User: The target is the LpdD-like chaperone-like domain-containing protein from Methanosalsum.

Target sequence: MPSMIKRVGRAKLVLEWKNIGGDNVVVLRGGDEHIGATGFAYYDRSSDRVFTDVIKSPGHRETEIAYDGAKHISYVTKTTTVFIAGIHLDNITKSEIRDIVDISYQMIDDLAAILEERA

Starting nanobody, numbered sequentially along the chain: QVKLEESGGGLVQAGGSLRLSCAASGSTSRIYKTGWFRQAPGKEREFVADILWNFPITYYADSVKGRFTIYRDNYKNTVYLQMNSLKPEDTAVYYCNAFISTINTNYWGQGTQVTVSS

Computed backbone of the complex, before any changes:
Amino acid sequence: MPSMIKRVGRAKLVLEWKNIGGDNVVVLRGGDEHIGATGFAYYDRSSDRVFTDVIKSPGHRETEIAYDGAKHISYVTKTTTVFIAGIHLDNITKSEIRDIVDISYQMIDDLAAILEERA
Amino acid sequence: QVKLEESGGGLVQAGGSLRLSCAASGSTSRIYKTGWFRQAPGKEREFVADILWNFPITYYADSVKGRFTIYRDNYKNTVYLQMNSLKPEDTAVYYCNAFISTINTNYWGQGTQVTVSS
């Protein structure tokens, strides 16, 4: 699977993606990895809208990341996207959370640009 | 390339308000985040606030939380900084910044002066 890797302090973040019939499956993982949240987004051509929902385990930040990631990629590519997020670090600090969230959104934005150019 | 143009600075009494504007032009679709820094005479440039270009995520320096609000106009390539309850220590040149992550590059405006009198 194509991937993008960024190091954020003691964390290693990996964003992987796969094209399935023109649609996207995207996984953002790091640390003691798990499935924390899964976002699903569908682009409706008749309304030019993206319909997005998320299913979560406990983990507020991963829920927002999965929702926003699925929505943005689907809108930019005009496709369906599944976005899986799972990042866990023991004794995570507020500073580490901020940095991980920033780099996660940066990786999503970079991926959206890559996929837009290929569309 | 991205060009940034600040406006809205000026002289205001303590407790007053100002709204700064930063108009972006050029390759604006590649901007990851925009924000504001400030530099008072004899001090280092310090972070004030930023906002992601494509996501509803903002961040603020502790010194301005609850007083300043950053937001983006959906119809313009413009970011705003609403500064309320201004204090003399907010006196500085305020700089707009834009960061493009794919090329690891920051762009800066020329700055706008904010002066808060007691």
């Amino acid at each position: 699977m194509p991937s993008m890797i960024k190091r954020v302090g003691r964390a290693k973040l990996v964003l992987e993606w796969k094209n399935i019939g023109g649609d996207n499956v995207v996984v953002l993982r790091g640390g003691d990895e798990h499935i924390g949240a899964t976002g699903f987004a569908y682009y409706d051509r008749s309304s030019d809208r993206v319909f997005t929902d998320v299913i979560k385990s406990p983990g507020h930040r991963e829920t927002e990341i999965a929702y926003d990631g699925a929505k943005h990629i689907s809108y930019v590519t005009k496709t369906t996207t599944v976005f899986i997020a799972g990042i866990h670090l023991d004794n995570i600090t507020k500073s580490e959370i901020r940095d991980i969230v920033d780099i996660s959104y940066q990786m999503i934005d970079d991926l959206a640009a890559i996929l837009e150019e290929r569309a | 390339q991205v060009k940034l143009e600040e406006s809205g600075g000026g002289l205001v009494q303590a407790g007053g308000s100002l709204r700064l504007s930063c108009a972006a032009s050029g390759s604006t679709s590649r901007i990851y985040k925009t924000g504001w820094f400030r530099q008072a005479p004899g001090k280092e440039r310090e972070f004030v606030a930023d906002i992601l270009w494509n996501f509803p995520i903002t961040y603020y320096a502790d010194s301005v939380k609850g007083r300043f609000t950053i937001y983006r106009d959906n119809y313009k390539n413009t970011v705003y900084l609403q500064m309320n309850s201004l204090k003399p220590e907010d006196t500085a040149v305020y700089y707009c910044n834009a960061f493009i992550s794919t090329i690891n590059t920051n762009y800066w405006g020329q700055g706008t002066q904010v002066t808060v009198s007691s």

Expert: All structures and binding effects discussed here are computed, not measured.

User: Binder Tyr32 hydrogen-bonds to target Asp102 and Gln106 and lies against Tyr105 and Asp109. Binder Leu52 also touches that Tyr105. Do Y32W and L52Y improve the predicted fit?

Expert: No, predicted binding worsens sharply, and the model finds no reliable pose. The larger side chains may crowd the target helix, though neither swap can be blamed alone.

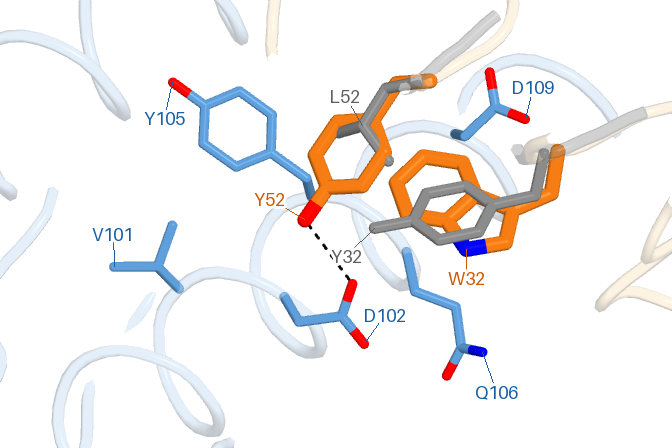
Y32W and L52Y near target Asp102, Tyr105 and Gln106, with old side chains gray, new ones orange and target residues blue. Only one of the repeated predictions is pictured each time, with dashes for its possible hydrogen bonds; some don't hold up in repeat predictions, and the text doesn't count them.

User: Any predicted penalty from Y32W with F99L, where binder Phe99 only grazes target Gln106?

Expert: Yes, a large one. Trp32 touches target Asp102 and Gln106 without tyrosine's hydrogen bonds, a likely cost. Leu99 makes no lasting contact, and binder Lys65 comes near the like-charged target Lys94.

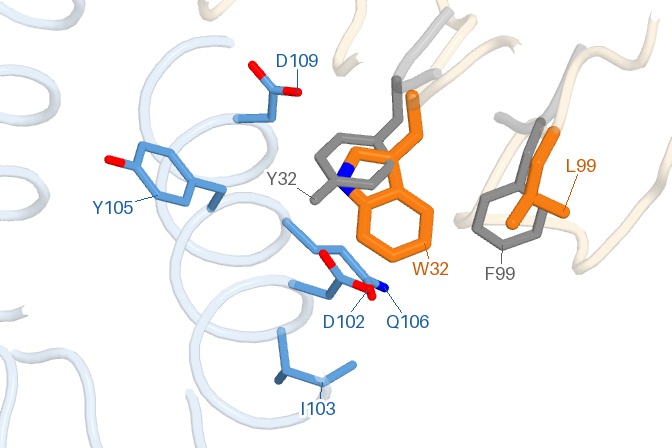
Y32W and F99L with target Asp102, Tyr105, Gln106 and Asp109.

User: Binder Phe55 rests against target Asp68, His72, Tyr105, Ile108 and Asp109. Would F55W with F99T make a stronger or weaker predicted binder?

Expert: Weaker. Trp55 keeps those neighbors and hydrogen-bonds to target Asp109, while Thr99 loses touch. The pose shifts, and binder Tyr32 loses its hold on target Tyr105 and its bonding to Asp102, which probably outweighs the gain.

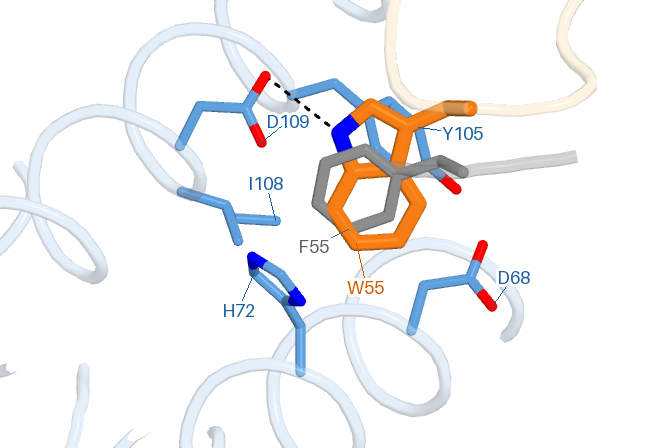
F55W among target Asp68, His72, Tyr105, Ile108 and Asp109.

User: Binder Tyr59 lies against target Arg98 and hydrogen-bonds to it. Do F55Y and Y59N improve the modelled interface?

Expert: No, predicted binding is about unchanged, so the starting design remains the current lead. Tyr55 keeps most of its packing and hydrogen-bonds to target Asp109, while Asn59 only brushes Arg98. A gain and a loss may cancel.

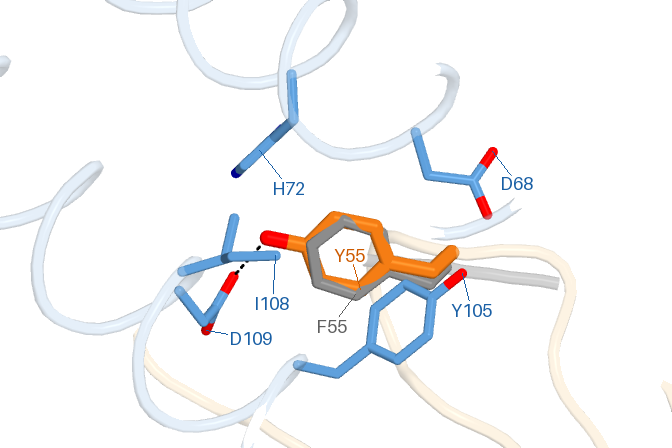
F55Y beside target His72, Tyr105, Ile108 and Asp109.

User: Binder Ser101, in CDR3, touches target Gln106 and hydrogen-bonds to Asp110. Is S101G expected to cost anything?

Expert: Yes, there is a predicted penalty. Glycine hardly reaches either residue, and binder Tyr59 loses its bond to target Arg98. Serine's hydroxyl probably helps anchor the loop.

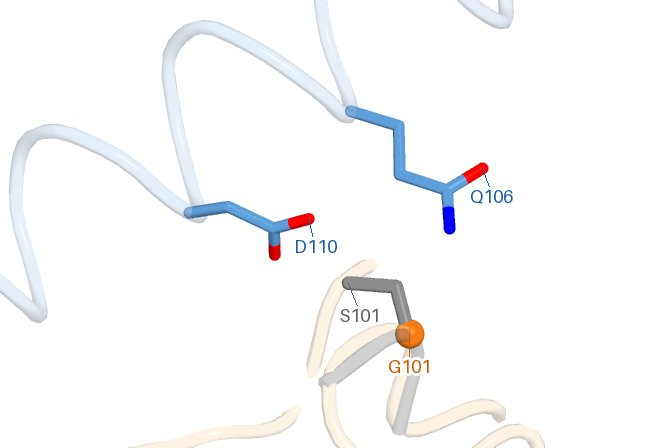
S101G beside target Gln106 and Asp110.

User: Binder Lys33 forms a salt bridge with target Asp102. With K33S and Y59D, which replaces the ring on target Arg98, is predicted binding stronger or weaker?

Expert: Much weaker, with no dependable pose. Aspartate could in principle pair with arginine, but removing a positive charge and adding a negative one probably suits this largely acidic surface poorly.

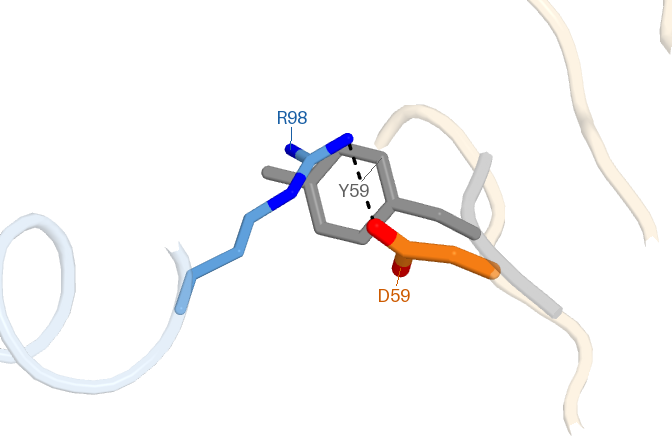
Y59D near target Arg98.

User: Do L52E and Y59G, at the binder's contacts with target Tyr105 and Arg98, improve predicted complementarity?

Expert: No, predicted binding falls steeply, and the complex has no convincing arrangement. Glu52 would bring negative charge near target Asp102, and Gly59 has no side chain to pack. Either could contribute.

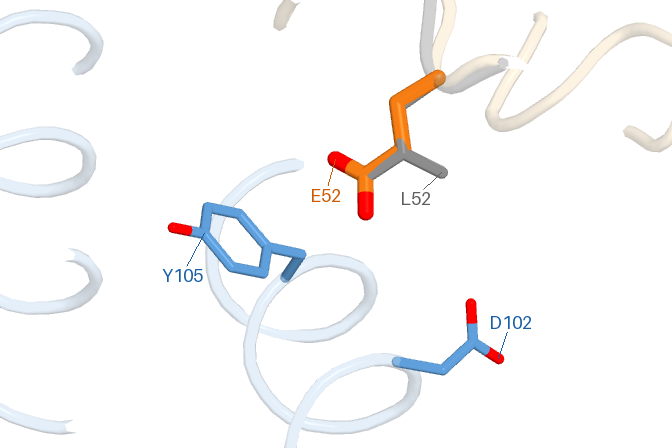
L52E laid onto the earlier design's pose, near target Asp102 and Tyr105.

User: Binder Arg30 makes a salt bridge with target Glu117. Any predicted penalty from R30G plus Y32L, which replaces the tyrosine bonded to target Asp102 and Gln106?

Expert: Yes, a penalty. Gly30 loses contact, and Leu32 touches only target Gln106. Target Arg98 gains a salt bridge with binder Asp50, but loses binder Tyr59's hydrogen bond and sits near binder Lys33's like charge. The lost CDR1 anchors probably matter, though their effects can't be separated.

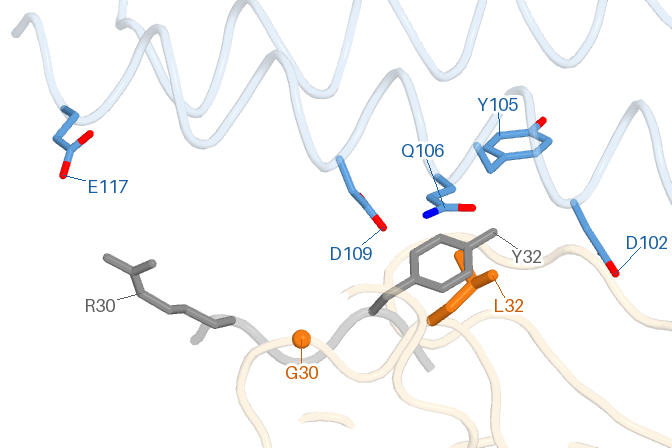
Y32L and R30G with target Asp102, Gln106, Asp109 and Glu117.

User: Would L52P alone, replacing the leucine against target Tyr105, give a stronger or weaker binder in the model?

Expert: Stronger, by prediction, and this variant becomes the current lead. Pro52 has no persistent target contact, so contacts don't explain the gain. Proline might favor a useful CDR2 shape.

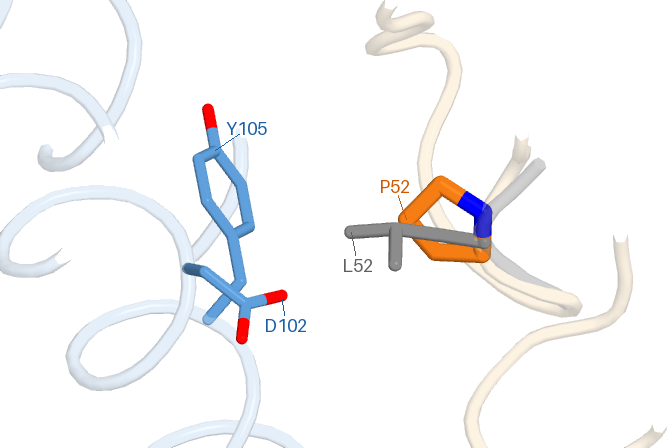
L52P near target Asp102 and Tyr105.

User: Binder Asn54 touches target His72 and hydrogen-bonds to Asp109, and binder Tyr59 lies on target Arg98. Do N54R and Y59F improve the predicted fit?

Expert: Yes, predicted binding improves, and both swaps join Pro52 in the current lead. Arg54 keeps target His72 and forms a salt bridge with Asp109. Phe59 gives up a hydrogen bond but spreads across target Arg98, Val101 and Asp102. Charge pairing and broader packing could each help.

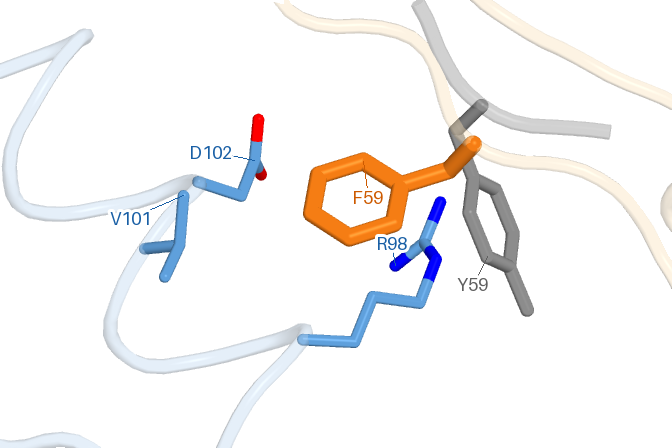
Y59F with target Arg98, Val101 and Asp102.

User: Binder Thr102 sits against target Asp110. Any predicted penalty from T102I?

Expert: None, and no bonus either, so the current lead stands. Ile102 touches the same target residue, and its extra hydrocarbon apparently finds nothing new to cover.

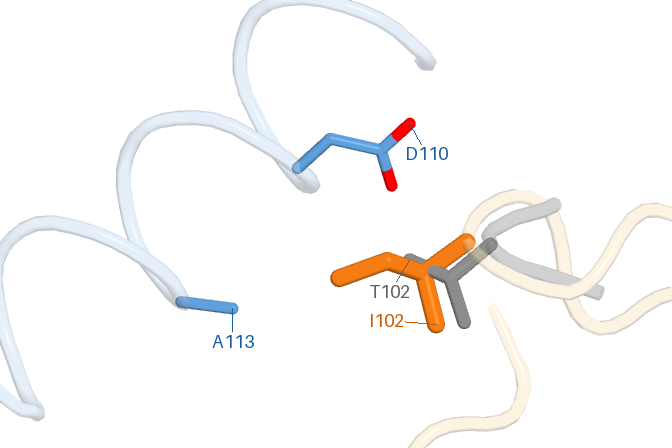
T102I near target Asp110 and Ala113.

User: Binder Arg54 pairs with target Asp109, and binder Pro56 touches target Asp68. Do R54I and P56V make predicted binding stronger or weaker?

Expert: Far weaker. Ile54 keeps target His72 but cannot form the salt bridge, Val56 loses contact, and binder Phe55 comes off target Asp109. Losing the charge probably hurts, and removing proline may also loosen the loop.

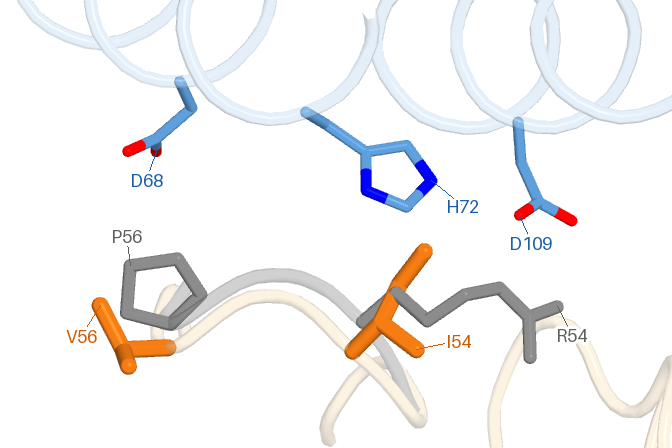
R54I and P56V near target Asp68, His72 and Asp109.

User: In the current lead, binder Phe55 contacts target His72, Tyr105, Ile108 and Asp109. Does F55N improve modelled complementarity?

Expert: No, predicted binding drops sharply, and no credible pose emerges. A small polar amide probably cannot fill the space that an aromatic ring occupies.

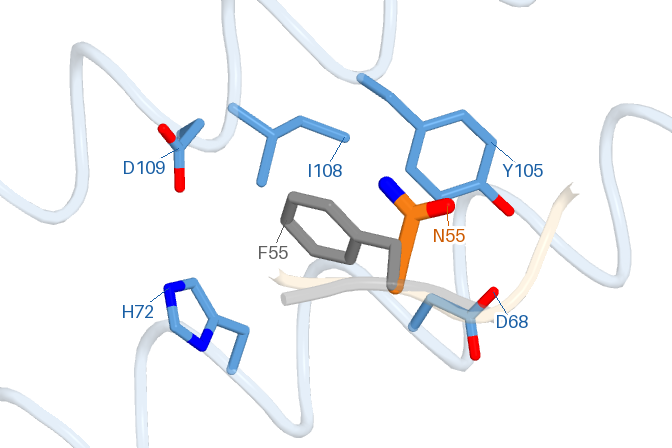
F55N laid onto the earlier design's pose, among target His72, Tyr105, Ile108 and Asp109.

User: Binder Pro52 has no regular target contact, and binder Thr102 touches target Asp110. Any predicted penalty from P52L with T102I?

Expert: None; it's a predicted bonus, and this becomes the current lead. Leu52 regains target Tyr105. Ile102 now reaches target Ile114 too, and its backbone hydrogen-bonds to Asp110. Binder Arg30 gains target Ala113 and a salt bridge with Glu116, while binder Phe55 and Pro56 leave target Asp109 and Asp68, respectively. Since T102I alone was neutral and proline earlier beat leucine, the benefit seems to depend on the combination of residues.

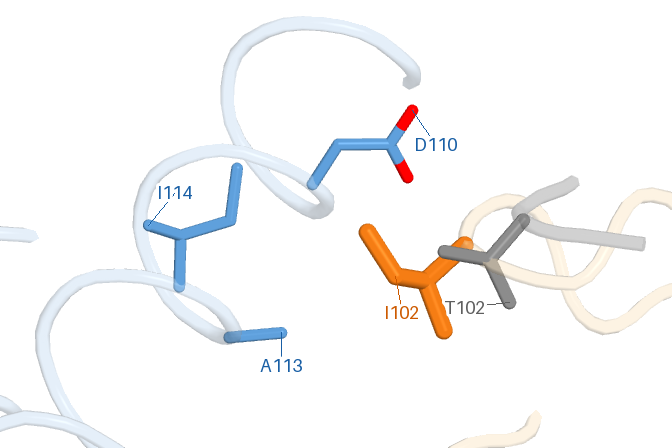
T102I with target Asp110, Ala113 and Ile114.

User: Would S101N, replacing the serine against target Gln106 and Asp110, give a stronger or weaker predicted binder?

Expert: Weaker. Asn101 keeps serine's contacts, and binder Phe55 and Pro56 recover theirs. However, binder Arg30 loses target Ala113, Glu116 and its bond to the Asp109 backbone. The larger side chain may nudge the binder away from that end of the helix.

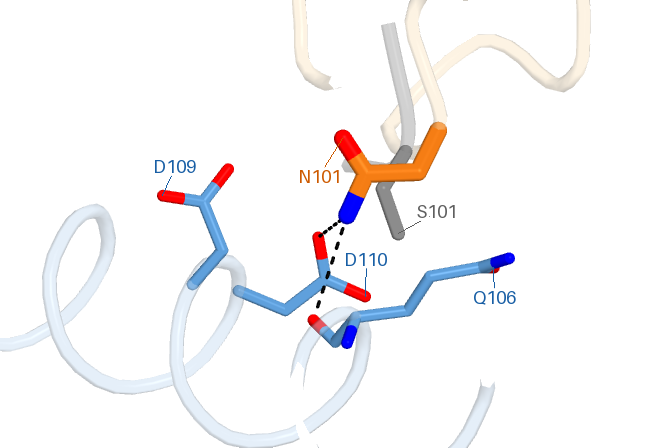
S101N near target Gln106, Asp109 and Asp110.

User: Binder Phe59 covers target Arg98, Val101 and Asp102. Does F59W improve the predicted fit?

Expert: No, predicted binding is about the same, and the current lead stays. Trp59 keeps target Arg98 and Val101 but not Asp102, so the bigger ring seems to add nothing.

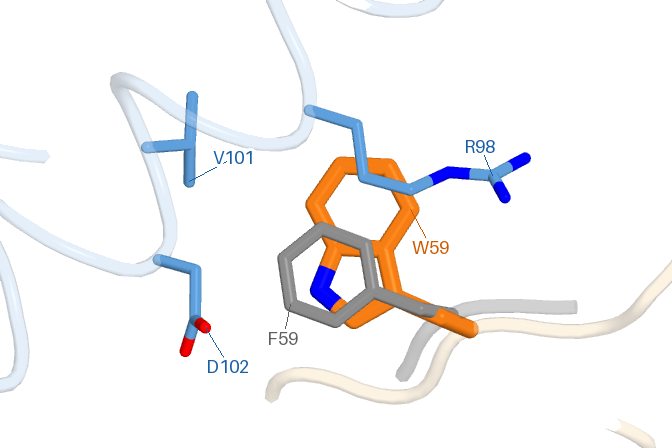
F59W with target Arg98, Val101 and Asp102.

User: Which design is best overall?

Expert: The one carrying N54R, Y59F and T102I, with leucine restored at position 52. It is predicted to bind far better than the start, with a confidently modelled interface.

Final sequence: QVKLEESGGGLVQAGGSLRLSCAASGSTSRIYKTGWFRQAPGKEREFVADILWRFPITFYADSVKGRFTIYRDNYKNTVYLQMNSLKPEDTAVYYCNAFISIINTNYWGQGTQVTVSS

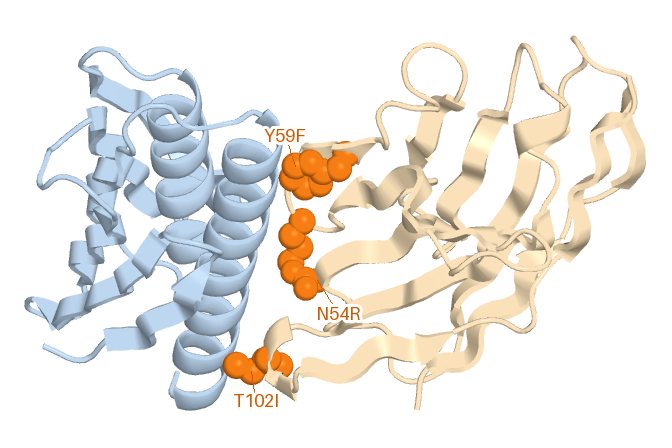
The final complex, with the target pale blue, the binder pale orange and side chains that differ from the start as orange spheres.

User: What does this target want from a binder?

Expert: The predictions favor positive charges and aromatic rings along its acidic helix. Binder Arg30 pairs with target Asp109 and Glu116, binder Lys33 with target Asp102, and binder Arg54 with target Asp109. Binder Tyr32 supplies hydrogen bonds to target Asp102 and Gln106, and binder position 55 wants phenylalanine, or perhaps tyrosine, against target His72, Tyr105 and Ile108.

Phenylalanine suits binder position 59, over target Arg98 and Val101, with tryptophan comparable. In CDR3, the predictions favor a small hydroxyl at 101 for target Asp110, and isoleucine at 102 reaching target Ile114 when binder Leu52 is present.

They argue against a small polar residue at binder position 55, and against glycine or asparagine at 101. Replacing binder Tyr32, removing the positive charges and adding acidic residues also look unfavorable, though that evidence comes from paired swaps.